# Shaping a minibinder against a MarR family regulator

The starting design was a 69-residue minibinder lying across a largely helical surface of its target, a MarR family winged helix-turn-helix transcriptional regulator from Paenibacillaceae.

Target sequence: MQVLISAELAPYRIGSGQYIFLMVIAFQEAITQKALSEKLLIDKTTTAKAIAKLEAESYVRREADPADNRYQLIYLTESGREVVPKVQQALDRVKNKTRKGITDEEYDLMMVSLKKVLRNLSE

Starting binder sequence: SNFFPFGFFLGKFFDDDEELEEAYRRLKEAEEDDDDDSEEARRRREEAEEEFWRVARILIRIQRILISV

A model of the two together, with the target as the first chain:
């Protein structure tokens, strides 16, 4: 079974498990792998693999933190900055597909319910 | 520094989500006191950041559910 978002991201060589890390780095550059793992509540191994993949595709790069050289800060490359809008557009296409035939009122009710469920599971 | 505005963070999935917008607004307000090194100012920035990510993680989880089916 093929996940739709994976097909949308395939031209950019970004997997369904990596896009969120790219988008967070785009939002808040100069971030460590530790901080990414903590903010997203995704384990360190999964986080490290995602960053390694984005680095292998040249979308992100690392620089030593001048304040603490045990840690590396993660930045977008020029290619990374160029691909972020394309990932954005892919997400928007998937959103439009999931909403086909759903009224704004139905969608809003779904969102309210999902937020309640996820808050309950987080407490 | 951010190269992309807040609206690119999760795509247009949640561009009208009031809770997320409010959490972001409060975060930016707390960050405007960047020159203030008092413990109170640091605590306010930390609390605003924790709240923002609490809200953002819920929306990220919803997005991943909706795009993974």
């Amino acid at each position: 079974m093929q996940v739709l978002i994976s097909a949308e991201l395939a031209p950019y060589r970004i997997g369904s498990g990596q896009y969120i890390f790219l988008m967070v780095i785009a939002f808040q550059e100069a971030i460590t792998q530790k901080a990414l793992s903590e903010k997203l509540l995704i384990d360190k191994t999964t986080t490290a693999k995602a960053i390694a993949k984005l680095e292998a595709e040249s979308y992100v790069r690392r620089e030593a933190d001048p304040a603490d050289n045990r840690y590396q800060l993660i930045y977008l490359t020029e290619s990374g900055r160029e691909v972020v809008p394309k990932v954005q557009q892919a997400l928007d296409r998937v959103k439009n597909k999931t909403r086909k035939g759903i009224t704004d009122e139905e969608y809003d009710l779904m969102m309210v319910s999902l937020k309640k469920v996820l808050r309950n599971l987080s407490e | 520094s951010n190269f992309f505005p807040f609206g690119f963070f999760l795509g247009k999935f949640f561009d009208d989500d009031e809770e997320l917008e409010e959490a972001y607004r409060r975060l930016k307000e707390a960050e405007e006191d960047d020159d203030d090194d008092s413990e109170e100012a640091r605590r306010r920035r930390e609390e605003a950041e924790e709240e923002f990510w609490r809200v953002a993680r819920i929306l990220i989880r919803i997005q991943r559910i909706l795009i993974s089916v």

All structures and binding effects described here were predicted from modelled interfaces, not measured.

The binder's phenylalanine-rich opening segment reached from the target's Phe27 past Gln88 and Leu91 to Met111. Its third helix set Trp53 against the target's Val24, Phe27 and Lys39, placed Ile58 and Ile62 around the target's Lys115 and Leu118, and ended near the target's Ile5 and Tyr19. Acidic binder side chains paired with the target's Lys39, Lys115 and Arg119.

## Step 1: Positions 8 and 53

Asparagine in place of the binder's Phe8, with threonine in place of Trp53, was predicted to impair binding severely. Asn8 lost the packing against the target's Gln88, Thr53 no longer covered the target's Val24, Phe27 and Lys39, and the binder shifted. Small polar side chains probably could not replace such broad rings. The starting design was kept.

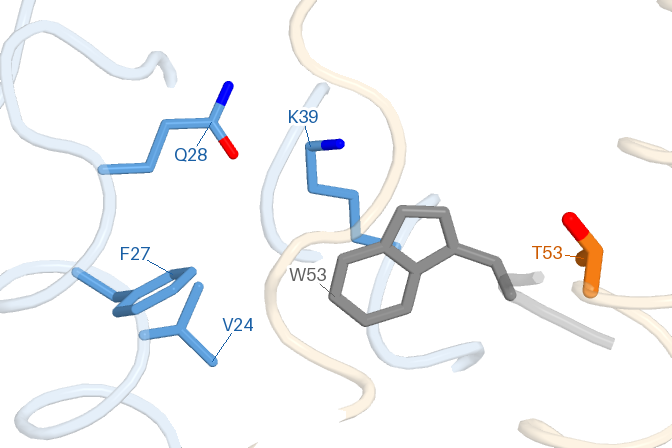
Threonine in place of Trp53 near the target's Val24, Phe27 and Lys39, with the old side chain gray, the new one orange and target residues blue. Here and below, any dashes link polar atoms that lie close in one sampled model; the text follows the consensus of the predictions, so the two can differ.

## Step 2: Positions 19 and 68

With proline in place of Glu19 and asparagine in place of Ser68, the binder was predicted to bind far more weakly. Glu19 had formed salt bridges with the target's Lys115 and Arg119, whereas Ser68 only grazed the target's Val3. Proline removes that charge and may disturb the second helix, but no reliable pose emerged to show the cause. Both mutations were dropped.

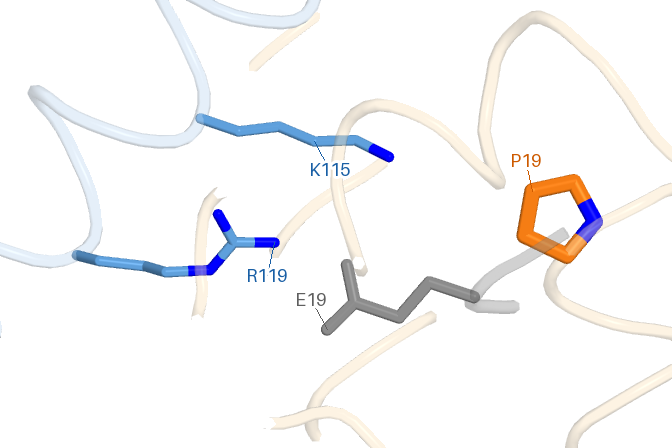
Proline in place of Glu19, laid onto the earlier pose beside the target's Lys115 and Arg119.

## Step 3: Positions 13 and 67

Tryptophan in place of Phe13 and valine in place of Ile67 were together predicted to improve binding. Trp13 kept the packing on the target's Leu91 and Lys95, reached Val94, and hydrogen-bonded to the Leu91 backbone, which a phenylalanine ring cannot do. The shorter Val67 still met the target's Ile5, Tyr19 and Val94. The contacts suggested tryptophan as the likelier contributor, though neither mutation was tested alone. This became the best design so far.

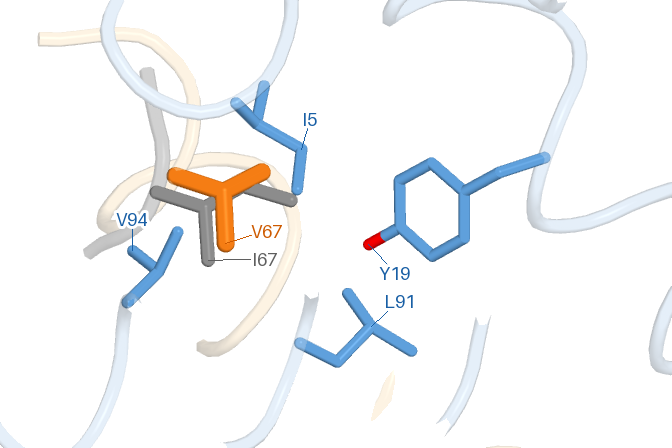
Valine in place of Ile67 among the target's Ile5, Tyr19, Leu91 and Val94.

## Step 4: Positions 62 and 66

Placing tyrosine at the binder's Ile62 and asparagine at Leu66 was predicted to impair binding greatly. Ile62 had nestled among the target's Met111, Leu114, Lys115 and Leu118, while Leu66 brushed the target's Thr98 and Met110. Tyrosine may have been too bulky for this mostly nonpolar site, although the variant had no dependable pose to examine. It was set aside.

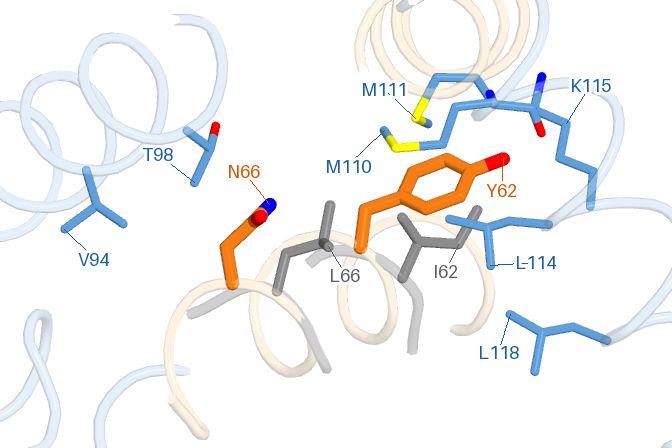
Tyrosine in place of Ile62 and asparagine in place of Leu66, laid onto the earlier pose near the target's Met110, Met111, Leu114 and Leu118.

## Step 5: Positions 64 and 66

A binder with asparagine in place of Arg64 and glycine in place of Leu66 was predicted to bind more weakly. Position 64 traded packing on the target's Ile20 for a hydrogen bond to the target's Tyr19. Gly66, like the leucine, made only marginal contact, but glycine may also have loosened the helix. Neither mutation was retained.

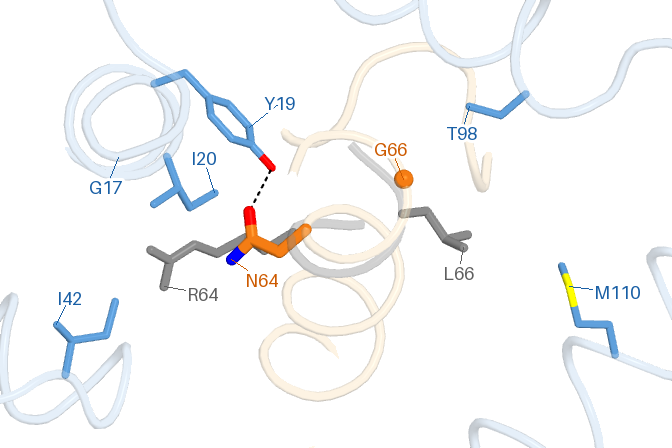
Asparagine in place of Arg64 and glycine in place of Leu66 near the target's Tyr19, Ile20, Thr98 and Met110.

## Step 6: Positions 2 and 9

With serine in place of Asn2 and tyrosine in place of Phe9, the binder was predicted to bind more tightly. Asn2 had by then no stable contact, whereas Ser2 rested on the target's Phe27. The ring at position 9 kept the target's Met23 and Phe27 but exchanged Ile20 and Val24 for Ala26 and Val84, perhaps finding a better nonpolar seat. Both mutations joined those of step 3 in the best design so far.

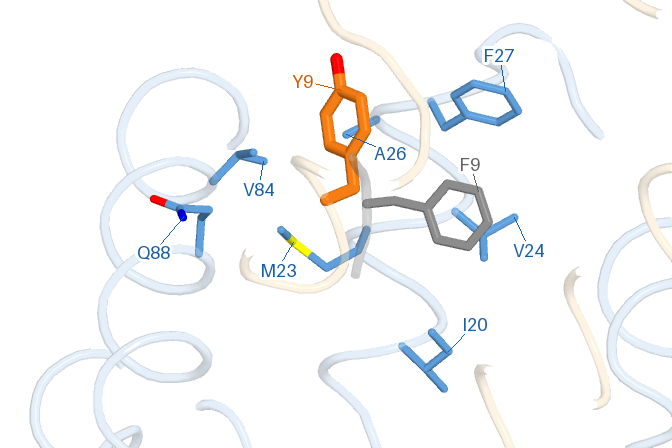
Tyrosine in place of Phe9 beside the target's Met23, Ala26, Phe27 and Val84.

## Step 7: Positions 11 and 68

Asparagine in place of the binder's Gly11, with glycine in place of Ser68, was predicted to impair binding. Gly11 had skimmed the target around Leu91, and Asn11 held no lasting contact; position 68 still only grazed the target's Val3. The loop may have needed glycine's flexibility, since the nearby Phe8 and Tyr9 left the target's Gln88 and Ala26, respectively. The pair was discarded.

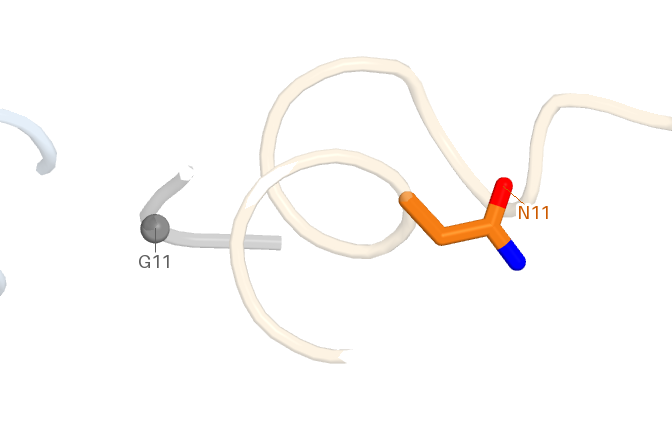
Asparagine in place of Gly11, with the old binder laid onto the new pose and no target residue close enough to draw.

## Step 8: Positions 3 and 5

Histidine in place of the binder's Phe3 and lysine in place of Pro5 were predicted to leave binding about the same. Neither position engaged the target consistently before or after, which probably explained the tolerance. The best design so far stood.

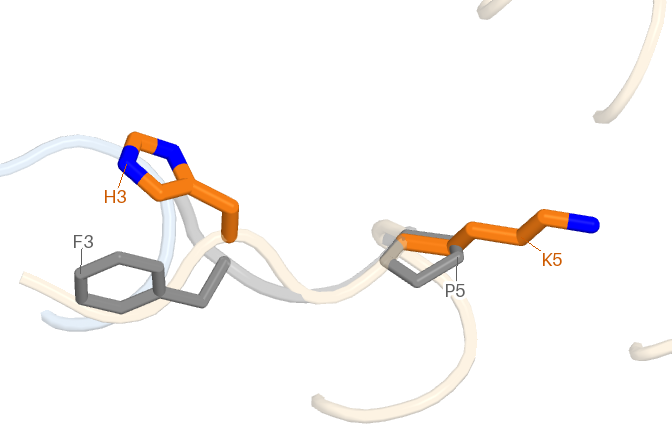
Histidine in place of Phe3 and lysine in place of Pro5, with no target residue close enough to draw.

## Step 9: Positions 7 and 64

The binder carrying leucine in place of Gly7 and glutamine in place of Arg64 was predicted to bind more weakly. Position 7 lacked a stable contact either way, while position 64 moved from the target's Ile20 to Tyr19. As in step 5, arginine's long chain may have been missed, but Phe8 and Tyr9 also slipped from the target's Gln88 and Ala26. Both mutations were dropped.

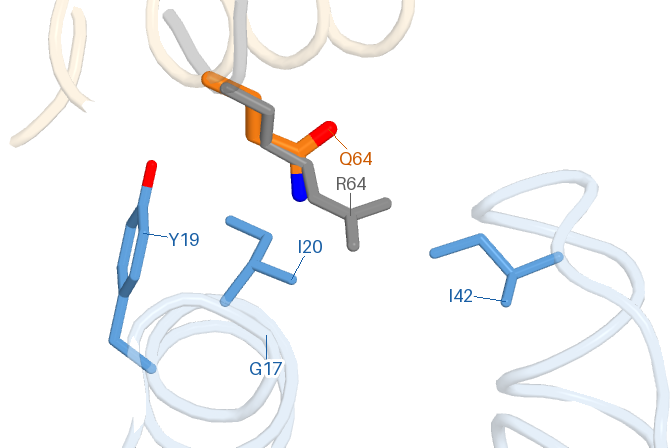
Glutamine in place of Arg64 near the target's Tyr19 and Ile20.

## Step 10: Positions 3 and 6

Predicted binding was essentially unchanged with histidine in place of the binder's Phe3 and leucine in place of Phe6. His3 again found no regular partner, and Leu6 packed on the target's Phe27 as phenylalanine had, suggesting that an aromatic ring was unnecessary there. Neither mutation was carried forward.

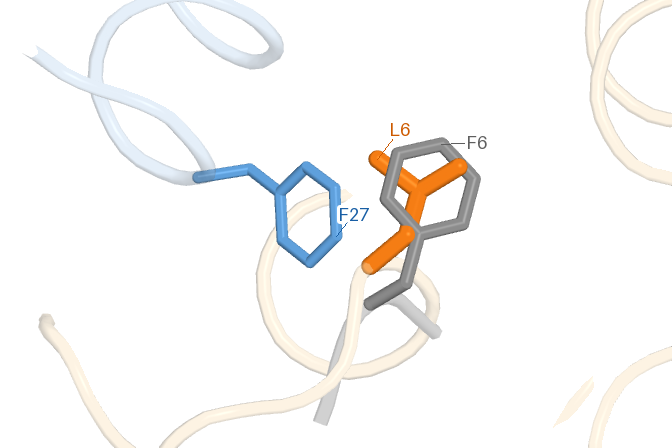
Leucine in place of Phe6 beside the target's Phe27.

## Step 11: Positions 53 and 67

Isoleucine in place of both Trp53 and Val67 in the binder was predicted to impair binding sharply. Ile53 lost the hold on the target's Val24, Phe27 and Lys39, whereas Ile67 kept the target's Ile5 and Tyr19 and added Val94. Taken with step 1, this pointed to a need for tryptophan's breadth, beyond nonpolar character alone. The variant was not kept.

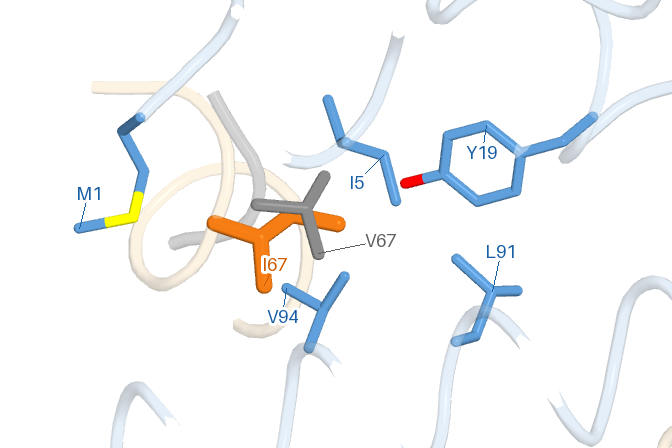
Isoleucine in place of Val67 among the target's Ile5, Tyr19 and Val94.

## Step 12: Positions 8 and 14

Tyrosine in place of the binder's Phe8 and histidine in place of Phe14 were predicted to impair binding. Tyr8 preserved the packing on the target's Gln88, but His14 only brushed the target's Met111, where phenylalanine had packed. The smaller, more polar ring plausibly suited methionine less well. Both phenylalanines stayed.

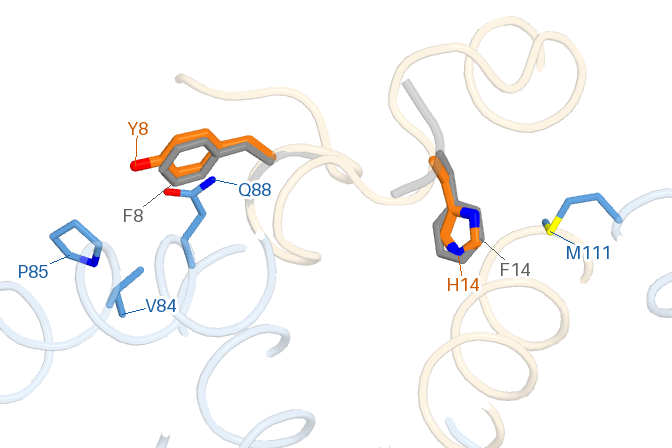
Tyrosine in place of Phe8 and histidine in place of Phe14 near the target's Gln88 and Met111.

## Step 13: Positions 24 and 67

With phenylalanine in place of Tyr24 and tyrosine in place of Val67, the binder was predicted to bind much more weakly. Position 24 lost the target's Phe27. Tyr67 left the target's Ile5 and Tyr19 for Val94, Lys95 and Thr98, with a hydrogen bond to Arg99, and the pose shifted. A site that had accommodated valine and isoleucine may have lacked room for a ring. The pair was discarded.

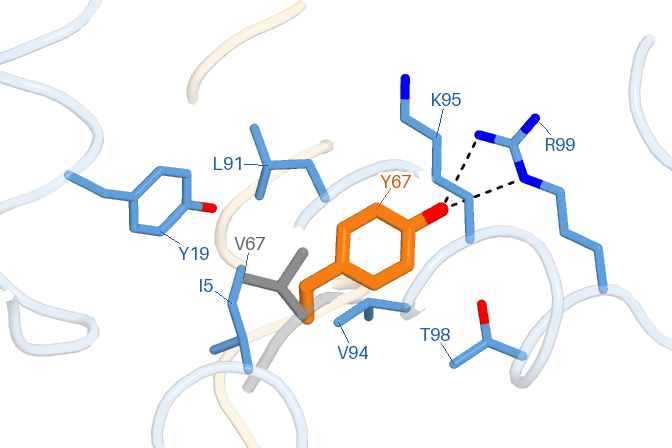
Tyrosine in place of Val67 near the target's Ile5, Tyr19, Val94 and Arg99.

## Step 14: Positions 6 and 58

Tryptophan in place of both Phe6 and Ile58 in the binder was predicted to impair binding greatly. Trp6 still met the target's Phe27. Trp58 kept the target's Leu118 but moved from Lys115 to Arg119 and Ser122, and the salt bridge from the binder's Glu19 to Arg119 disappeared, possibly crowded out by the larger ring. Neither mutation was retained.

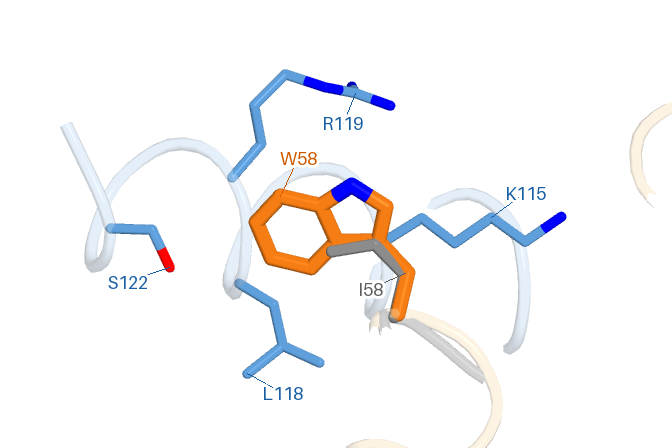
Tryptophan in place of Ile58 beside the target's Lys115, Leu118, Arg119 and Ser122.

## Step 15: Positions 58 and 60

A binder with valine in place of Ile58 and glutamine in place of Ile60 was predicted to bind more weakly. Val58 kept the target's Lys115 and Leu118. Gln60 stayed on the target's Leu40 and hydrogen-bonded to its backbone, but lost the target's Ile20. The new bond apparently did not repay the reduced nonpolar packing, and both isoleucines remained.

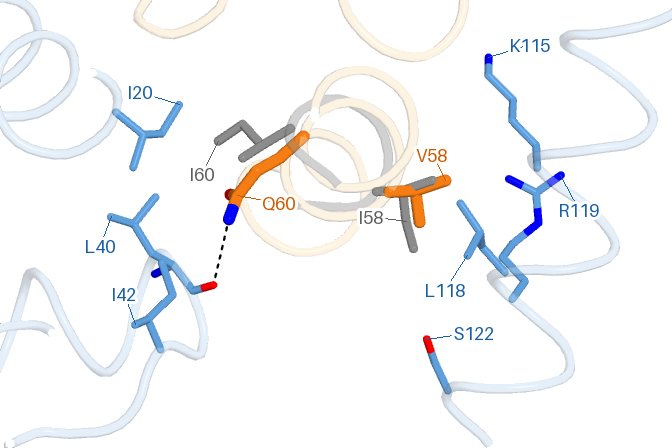
Valine in place of Ile58 and glutamine in place of Ile60 near the target's Ile20, Leu40, Lys115 and Leu118.

## Step 16: Positions 2 and 13

Restoring asparagine in place of the binder's Ser2 and phenylalanine in place of Trp13 was predicted to impair binding severely. Asn2 packed on the target's Phe27 and hydrogen-bonded to its backbone. Phe13 packed on the target's Leu91, Val94 and Lys95 but lacked the bond to the Leu91 backbone. This agreed with step 3 in favoring tryptophan, though the contacts did not fully explain so large a loss. The reversal was not adopted.

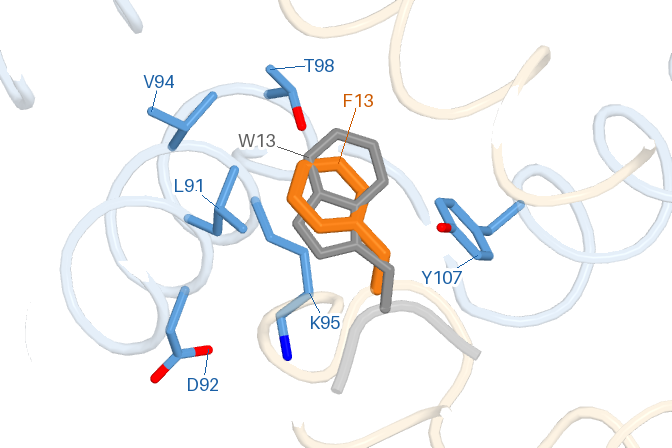
Phenylalanine in place of Trp13 beside the target's Leu91, Val94 and Lys95.

## The resulting design

The best design overall came from step 6 and differed from the start by Ser2, Tyr9, Trp13 and Val67. It was predicted to bind far more tightly, with a confidently modelled interface.

Final binder sequence: SSFFPFGFYLGKWFDDDEELEEAYRRLKEAEEDDDDDSEEARRRREEAEEEFWRVARILIRIQRILVSV

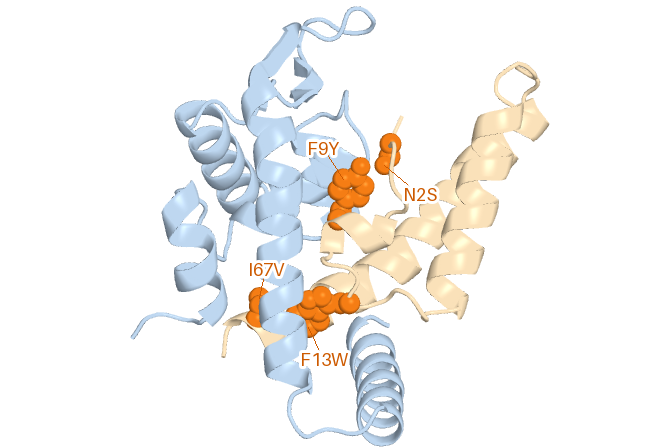
The final complex, with the target pale blue, the binder pale orange and side chains that differ from the start as orange spheres.

## What this target wants from a binder

Because mutations came in pairs, individual preferences remained inferences. The predictions favored broad aromatic side chains at key binder positions: Trp53 over the target's Val24 and Phe27, Tyr9 against Met23, Ala26 and Val84, Trp13 bonded to the Leu91 backbone, and Phe14 on Met111.

Along the third helix, they favored branched aliphatic side chains: isoleucine at 58 and 62 around the target's Leu118, isoleucine at 60 against Ile20 and Leu40, and valine at 67 against Ile5 and Tyr19. They also favored retaining the binder's Arg64 on the target's Ile20 and its Glu19 opposite the target's Arg119. Binder positions 3 and 5 tolerated polar replacements, and position 6 accepted leucine.

The predictions argued against shrinking the binder's Trp53, putting large rings at 58, 62 or 67, placing proline at 19 or glycine at 66, and trading nonpolar packing for a new hydrogen bond.